# A nanobody against arsenate reductase, mutation by mutation

We start with a 119-residue nanobody whose three binding loops rest on a largely helical face of its target, arsenate reductase from Francisellaceae. Every structure and binding outcome here is a computed prediction, not a measurement.

The target: MIKVFGINNCTSVRNTLKFFEEKDKKVEYVNLRQEKPTWQEMQKIKQIGHFETIDLFNSNGKLFAEMGLKDRFDSLSEEEAFKLLVTDALLFKRPLVVDGNYARTGWNKKEYEEKWG

The starting nanobody: QVQLQESGGGLVQPGGSLRLSCAASGFTSNELLMSWVRQAPGEGREWVSSIWIVLDSTFYADSVKGRFTIARDNVKNTLYLLMDSLKSDDTAVYYCARIYSGAKDPTSWGQGTQVTVSS

In silico complex, binder last:
């Protein structure tokens, strides 16, 4: 079962969901505006995807910049970063895709075709 | 409606002190952080200090660290900036900002208060 975390009005999320629909892949969609991963779930996802903590953040986003995180992120512990991440769906790097022992962030048609094509 | 009103600015000599206040009208439970930002004439806005509500932590720009203190009175819904050892480079209009979750435009700004450091 493929699990996709995102928000409804994000182009990359829509592209991802459309890609899986066209490939007849069943997807569990999690709307980050309604539900956010727990600390335990995020730790598992980080391990699966081999992510650094910052990879889970929308580091190019307006909210990330306005909160001053571009300058301060390196001073945060993993726990502190998680506390911030779950405060707003706009802080998440979207989409976050988890499929068994595979996880990735973002949309990239070529890479998606290589994995699920 | 949430509005922010800065006060406490003025003219002070180098080495002097000021306390800025930012009164927030209205209450919101979705605050992420509050910040002080300053803007000198002809320049862009420069981040000064933030208090992170969720983390209960304070952060400072290197240029003010050790001289400025940010604090919040949750009962009065008021943000403070205690400025010590003021320098001419601190001359600017100081704005408070509130950043909160779930808003289309996540940042609310005040109208600012002028701080002038001059002999």
């Amino acid at each position: 079962m493929i699990k996709v975390f995102g928000i409804n009005n994000c182009t990359s999320v829509r592209n991802t969901l459309k890609f899986f629909e066209e490939k007849d892949k069943k997807v569990e969609y999690v709307n980050l505006r309604q539900e956010k991963p727990t600390w335990q779930e995020m730790q598992k996802i980080k391990q699966i995807g081999h992510f650094e903590t910052i990879d889970l953040f929308n580091s190019n986003g307006k909210l990330f910049a306005e909160m001053g995180l571009k300058d301060r992120f390196d001073s945060l512990s993993e726990e502190e970063a998680f506390k911030l991440l779950v405060t707003d769906a706009l802080l998440f790097k979207r989409p976050l895709v988890v499929d068994g022992n595979y996880a990735r962030t973002g949309w990239n048609k070529k890479e998606y075709e290589e994995k699920w094509g | 409606q949430v509005q922010l009103q800065e006060s406490g600015g003025g003219l002070v000599q180098p080495g002097g002190s000021l306390r800025l206040s930012c009164a927030a009208s209205g209450f919101t439970s979705n605050e992420l952080l509050m910040s002080w930002v300053r803007q000198a004439p002809g320049e862009g806005r420069e981040w000064v200090s933030s208090i992170w509500i969720v983390l209960d932590s304070t952060f400072y720009a290197d240029s003010v660290k050790g001289r400025f203190t940010i604090a919040r009175d949750n009962v009065k819904n008021t943000l403070y900036l205690l400025m010590d050892s003021l320098k001419s480079d601190d001359t600017a209009v100081y704005y408070c900002a509130r950043i909160y979750s779930g808003a289309k435009d996540p940042t609310s700004w005040g109208q600012g208060t002028q701080v002038t450091v001059s002999s």

We number each chain sequentially, without an antibody scheme. In the nanobody's CDR1, L32 and L33 meet target M67. In CDR2, W52, V54 and L55 cover a patch around target K83 and L84. CDR3 lies along target L63, E66 and M67 and hydrogen-bonds to T87 and D88. Each variant is compared with the baseline, the best design so far.

## V54F + F59A

Next to the starting design, V54F + F59A is predicted to bind worse. Our V54 rests against target K83 and T87, and F59 against target L76. The variant has no reliable placement, so we can only infer that phenylalanine crowds one site or alanine leaves the other bare.

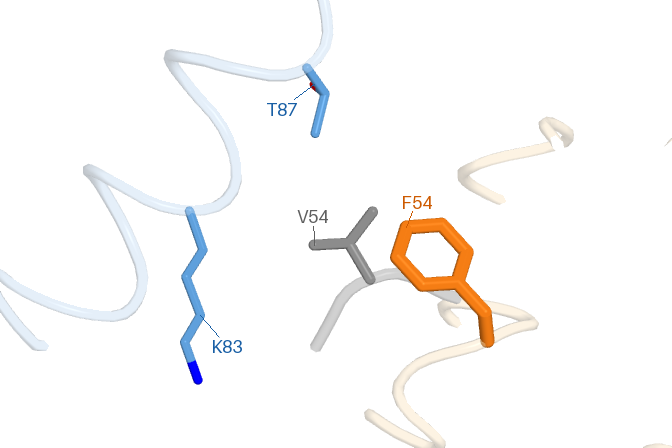
V54F overlaid on the baseline pose near target K83 and T87, with the old side chain gray, the new one orange and target residues blue. Each close-up shows one of several predicted models, with close polar atoms joined by dashes; the text goes by what most predictions agree on, which may be fewer bonds.

## L33R + S101P

The short version for L33R + S101P: we expect worse binding. The nanobody's L33 touches target M67, while S101 hydrogen-bonds to target D88 and the T87 backbone. The new contacts are uncertain, but arginine brings charge toward a greasy methionine, and proline cannot donate a hydrogen bond.

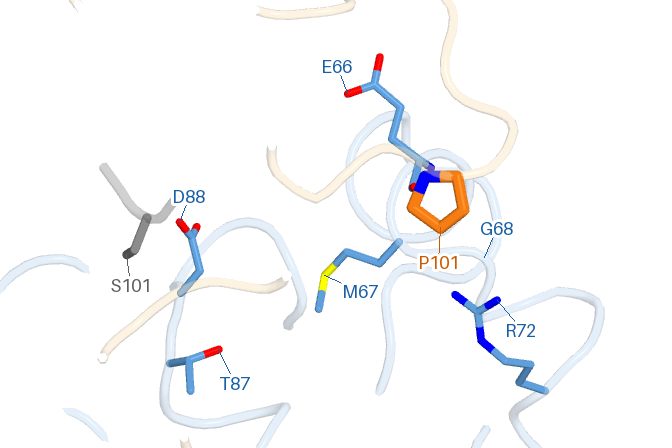
S101P overlaid on the baseline pose, with target residues including T87 and D88.

## P106S

Basically, P106S pushes predicted binding sharply upward. Proline leans on target L63, whereas serine only grazes target E66, which hardly explains the gain. Elsewhere, our L32 reaches target L63 and W52 gains a hydrogen bond to the M67 backbone, while our I99 loses M67 and T107 loses its bond to E66. Perhaps removing a rigid proline lets the loops settle differently. This becomes the baseline.

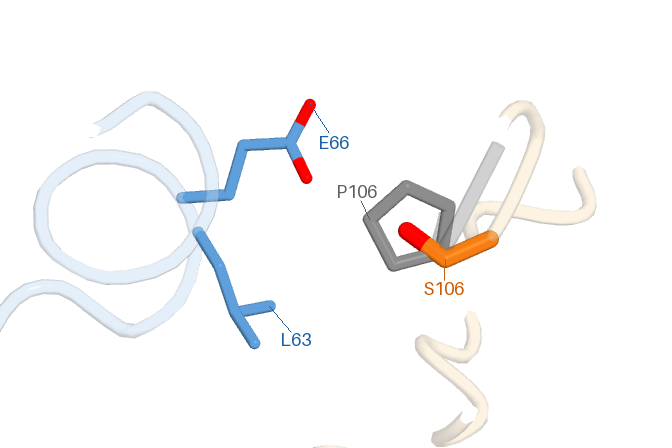
P106S beside target L63 and E66.

## S101N + G102L

Against that new baseline, S101N + G102L is predicted to bind far worse. Both original residues hydrogen-bond to target D88, the glycine through its backbone. No dependable arrangement emerges for the variant; this stretch of CDR3 may lack room for one or both larger side chains.

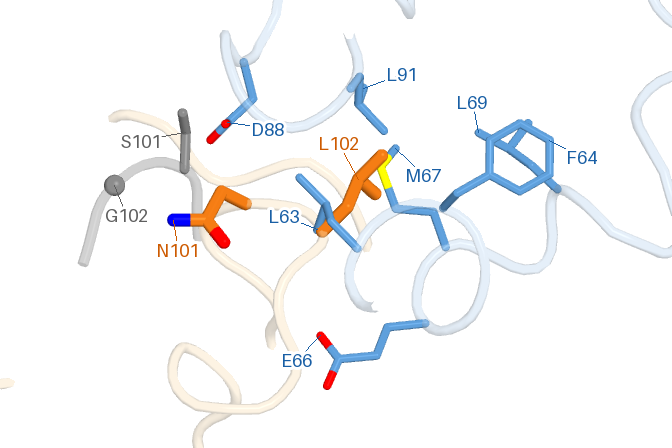
S101N + G102L overlaid on the baseline pose, with target residues including L63, M67 and D88.

## F59W + I99L

In short, F59W + I99L gives better predicted binding. In the baseline, F59 now lies against target R72, and tryptophan adds G68. At our position 99, isoleucine touches target E66, while leucine meets M67, plausibly a better hydrophobic match.

CDR3 also rearranges: G102 switches its backbone bond from target D88 to R33, S101 loses its bond to target T87, and D105 approaches the like-charged target D88. We can't credit either mutation alone, and we carry both forward.

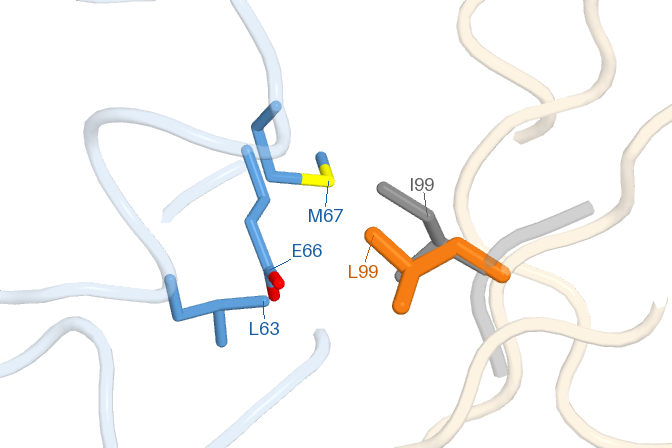
I99L beside target L63, E66 and M67.

## L55V + L99Q

L55V + L99Q drives computed binding steeply downward. Our L55 lies across target E80, K83 and L84, and L99 contacts M67. The variant cannot be placed with confidence. Valine may fall short of its patch, and polar glutamine may suit the methionine poorly.

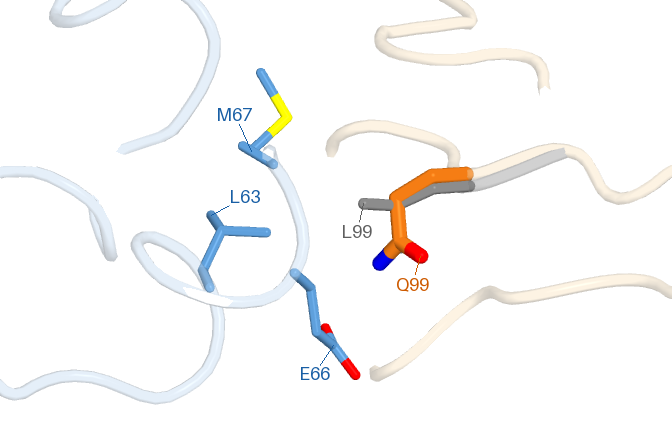
L99Q overlaid on the baseline pose near target L63, E66 and M67.

## L99Y + A103K

Compared with the baseline, L99Y + A103K is expected to bind far worse. Beforehand, L99 sits on target M67 and A103 just brushes target R33. Where the replacements land is unclear, but tyrosine could be too bulky, and lysine could repel the arginine.

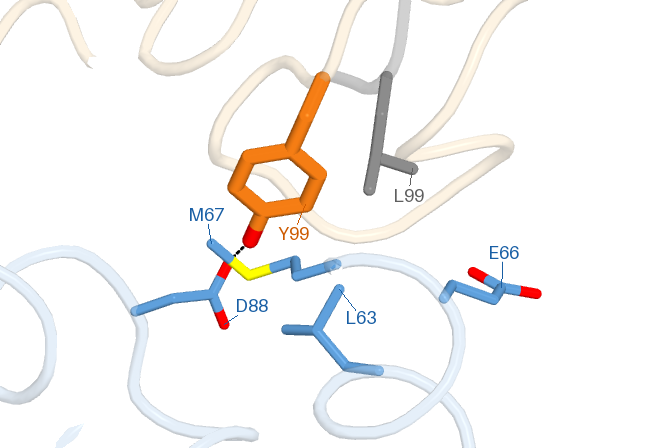
L99Y with target L63, E66, M67 and D88.

## G102S + A103T

The prediction for G102S + A103T: much worse binding. The G102 backbone hydrogen-bonds to target R33, which A103 lightly touches. With no trustworthy structure for the variant, we can only suggest that the loop needs glycine's flexibility or small side chains here.

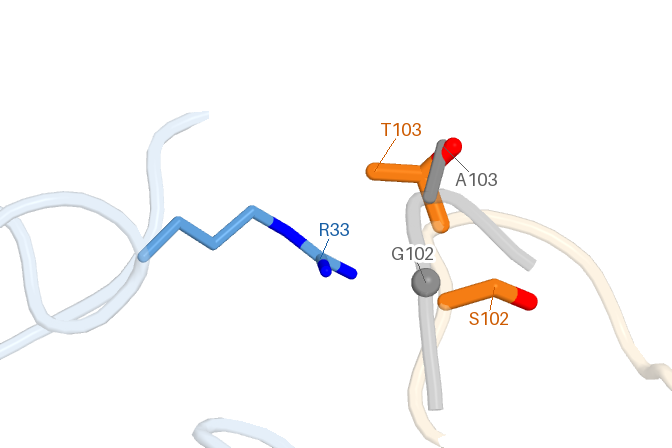
G102S + A103T overlaid on the baseline pose beside target R33.

## S101H + D105L

S101H + D105L moves predicted binding downward. Locally, it looks reasonable: histidine keeps serine's hydrogen bond to target D88 and adds packing on D88 and L90. Leucine keeps aspartate's contact with target L63, adds K62 and removes the negative charge near D88. The cost may lie elsewhere, since our L32 loses target T87, V54 loses L84, and G102 loses its bond to R33.

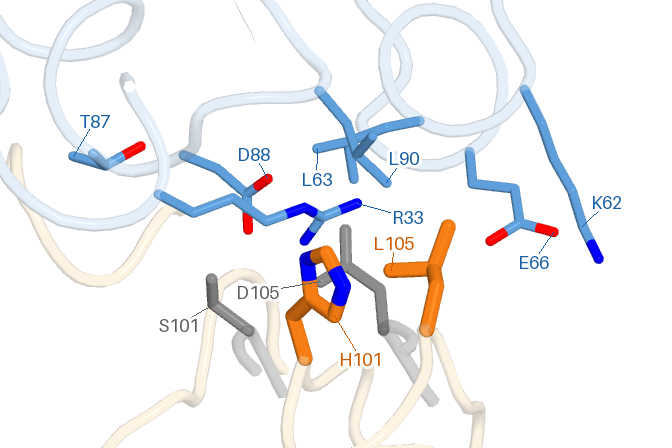
S101H + D105L with target R33, K62, L63, E66, T87, D88 and L90.

## L32R + A103D

Next to the baseline, L32R + A103D is modelled as binding far worse. Our L32 nestles against target M67 and T87, and A103 skims target R33. Aspartate might seem a good partner for that arginine, but no credible placement supports the pairing. Burying either new charge could be costly.

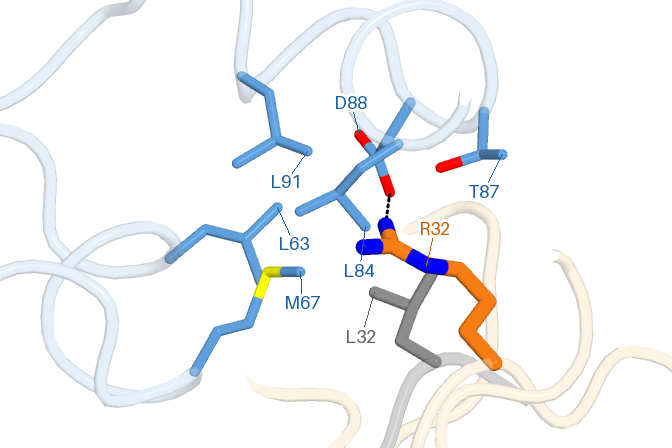
L32R with target residues including L63, M67 and T87.

## W59F + D105F

The short version for W59F + D105F: better predicted binding. Our position 59 returns to phenylalanine, keeping target R72 and giving up G68. Our D105 touches target L63 but sits near negative D88; phenylalanine removes that charge and spreads across K62, L63, E66 and L90.

Meanwhile, our Y60 backbone bonds to target R72, and S101 regains the T87 backbone and presses against D88. The ring at 105 is a tempting explanation, though it isn't tested alone. Both mutations enter the baseline.

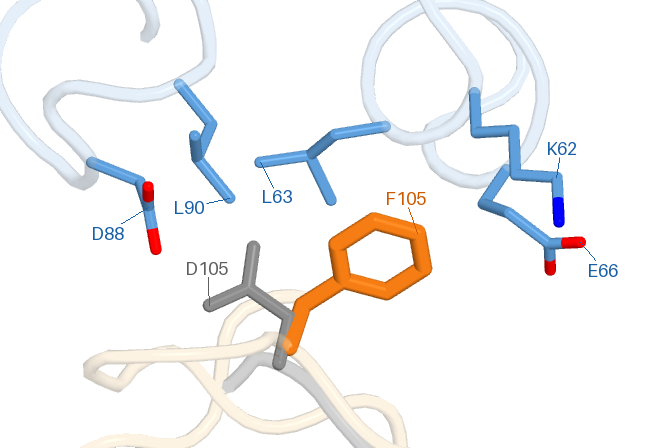
D105F with target K62, L63, E66, D88 and L90.

## S101K

Basically, S101K sends predicted binding far downward. Lysine forms a salt bridge with target D88, but gives up serine's hydrogen bond to the T87 backbone. Our L32, V54 and Y60 also lose contacts with target T87, L84 and R72, respectively. Matching charges apparently cannot make up for a long side chain disturbing the fit.

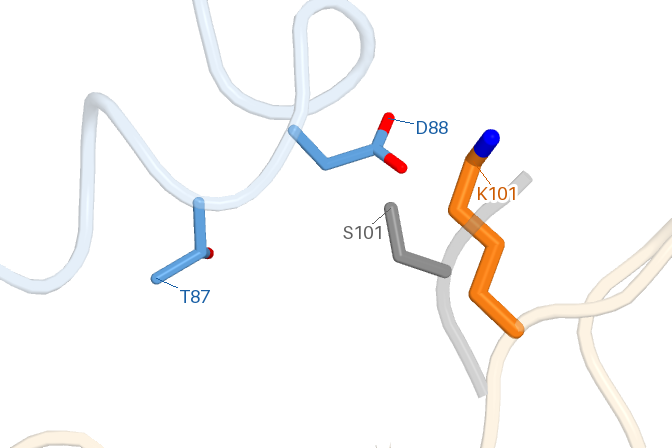
S101K beside target T87 and D88.

## L32V + L99I

Set against the baseline, L32V + L99I is predicted to bind far worse. Both leucines touch target L63 and M67, with L32 also reaching T87 and L99 reaching E66. The variant's contacts are unresolved. Both replacements stay hydrophobic but branch closer to the backbone, suggesting that shape and reach matter.

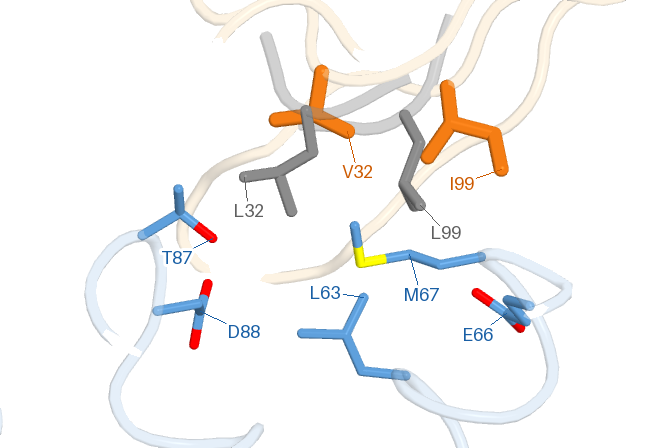
L32V + L99I with target L63, E66, M67, T87 and D88.

## L99V + F105K

For L99V + F105K, the forecast is worse binding. Valine only skims target L63, E66 and M67, where leucine packs. Lysine finds no lasting partner, abandoning the patch phenylalanine covers. Our S106 and T107 gain hydrogen bonds to target E66, but G102 and A103 lose theirs to target R33. The new bonds seem insufficient to offset the losses.

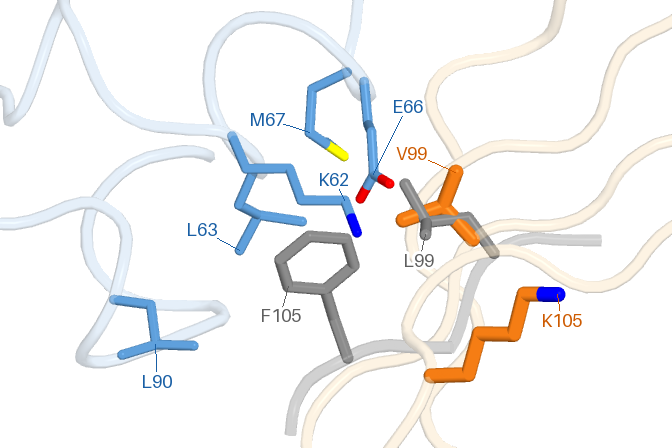
L99V + F105K with target K62, L63, E66, M67 and L90.

## W52M + S101L

W52M + S101L pulls computed binding sharply down. Our W52 hydrogen-bonds to the target's M67 backbone and covers L69, R72, L76 and L84, while S101 bonds to target T87 and D88. We have no firm placement for the variant, but neither new side chain can donate those hydrogen bonds.

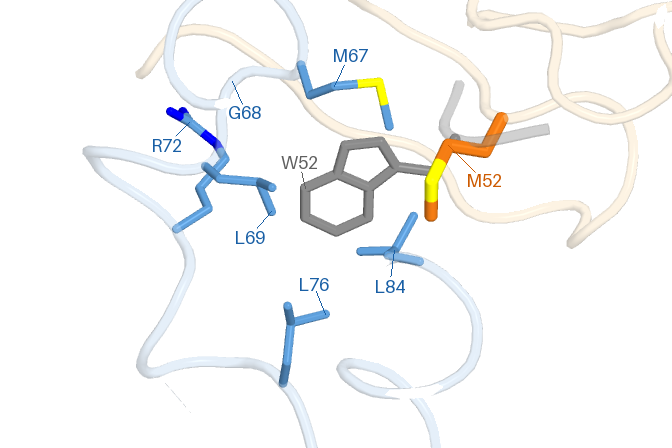
W52M overlaid on the baseline pose with target M67, G68, L69, R72, L76 and L84.

## S101M

Relative to the baseline, S101M is expected to bind far worse. Serine's hydroxyl suits the polar site at target T87 and D88, whereas methionine is longer and nonpolar. Its contacts remain uncertain, so we can't separate crowding from lost hydrogen bonding.

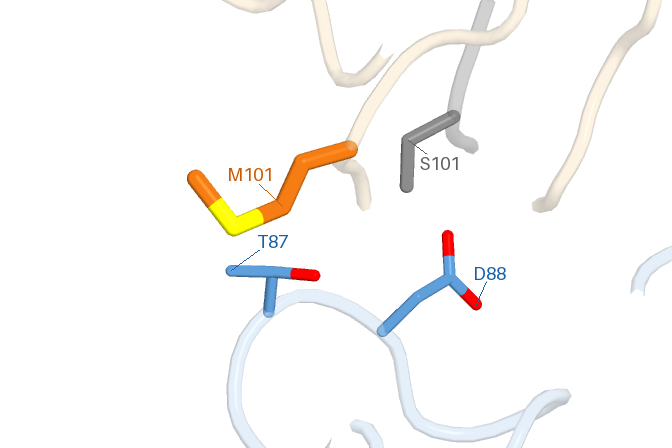
S101M beside target T87 and D88.

## W52L

In brief, W52L means much worse predicted binding. Leucine touches only target M67, losing tryptophan's backbone hydrogen bond and its spread over L69, R72, L76 and L84. Our L32 also loses target T87, and V54 and L55 lose K83. The large ring appears to help seat its neighbors.

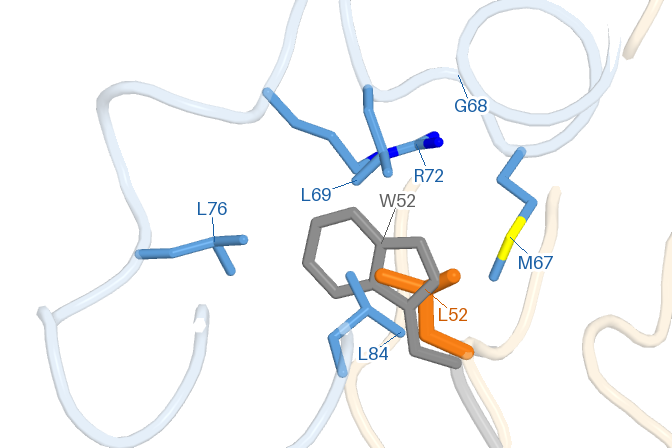
W52L with target M67, G68, L69, R72, L76 and L84.

## L32F + V54L

L32F + V54L pushes modelled binding a long way down. Our L32 fits against target L63, M67 and T87, and V54 against K83, L84 and T87. The variant yields no convincing arrangement. Both positions border target T87, so enlarging them together may overfill that space.

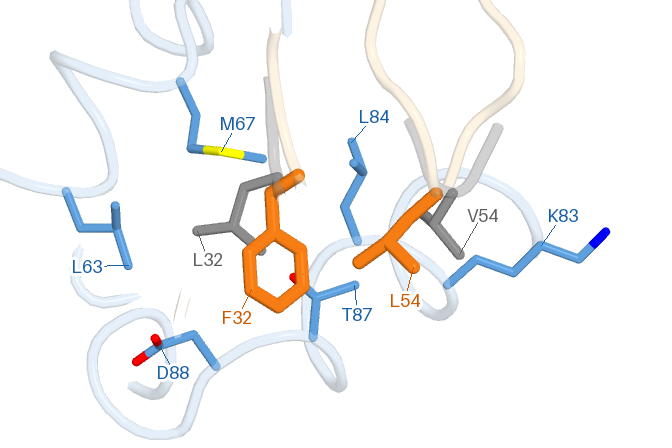
L32F + V54L overlaid on the baseline pose with target L63, M67, K83, L84, T87 and D88.

## I99L + D105F + P106S

The best design overall is the baseline left by W59F + D105F. With position 59 back to phenylalanine, it differs from the start by I99L + D105F + P106S. It is predicted to bind far better than the start, through a confidently modelled interface.

Its sequence: QVQLQESGGGLVQPGGSLRLSCAASGFTSNELLMSWVRQAPGEGREWVSSIWIVLDSTFYADSVKGRFTIARDNVKNTLYLLMDSLKSDDTAVYYCARLYSGAKFSTSWGQGTQVTVSS

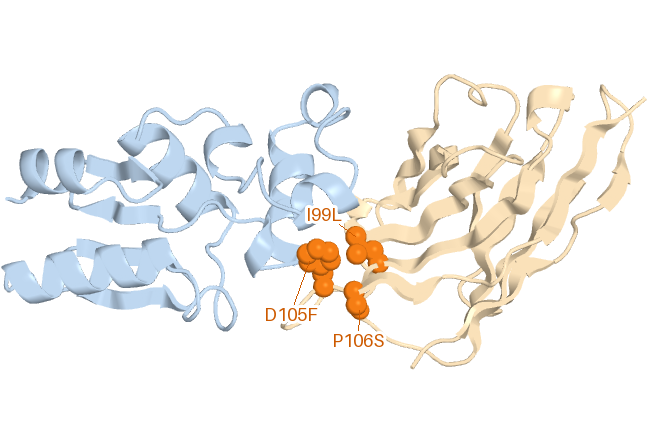
The whole final complex, with the target pale blue, the nanobody pale orange and the side chains of I99L + D105F + P106S as orange spheres.

So what does this target want? The predictions favor well-fitted hydrophobic cover around its L63 and M67, supplied by the nanobody's L32, L33, L99 and F105. In CDR2, they favor tryptophan at 52 for broad packing and a hydrogen bond. Alongside it, the best design keeps V54 and L55 on target K83 and L84, and an aromatic ring at 59 against target R72.

In CDR3, they favor a small hydrogen-bonding serine at 101 facing target T87 and D88, compact G102 and A103 offering their backbones to target R33, and serine over proline at 106.

The clearest things to avoid are a long side chain at 101 and shrinking W52 to leucine. Paired mutations also argue, less directly, against added charge or bulk at nanobody positions 32 and 103, replacing G102, and swapping L99 for a shorter, polar, bulkier or differently branched residue.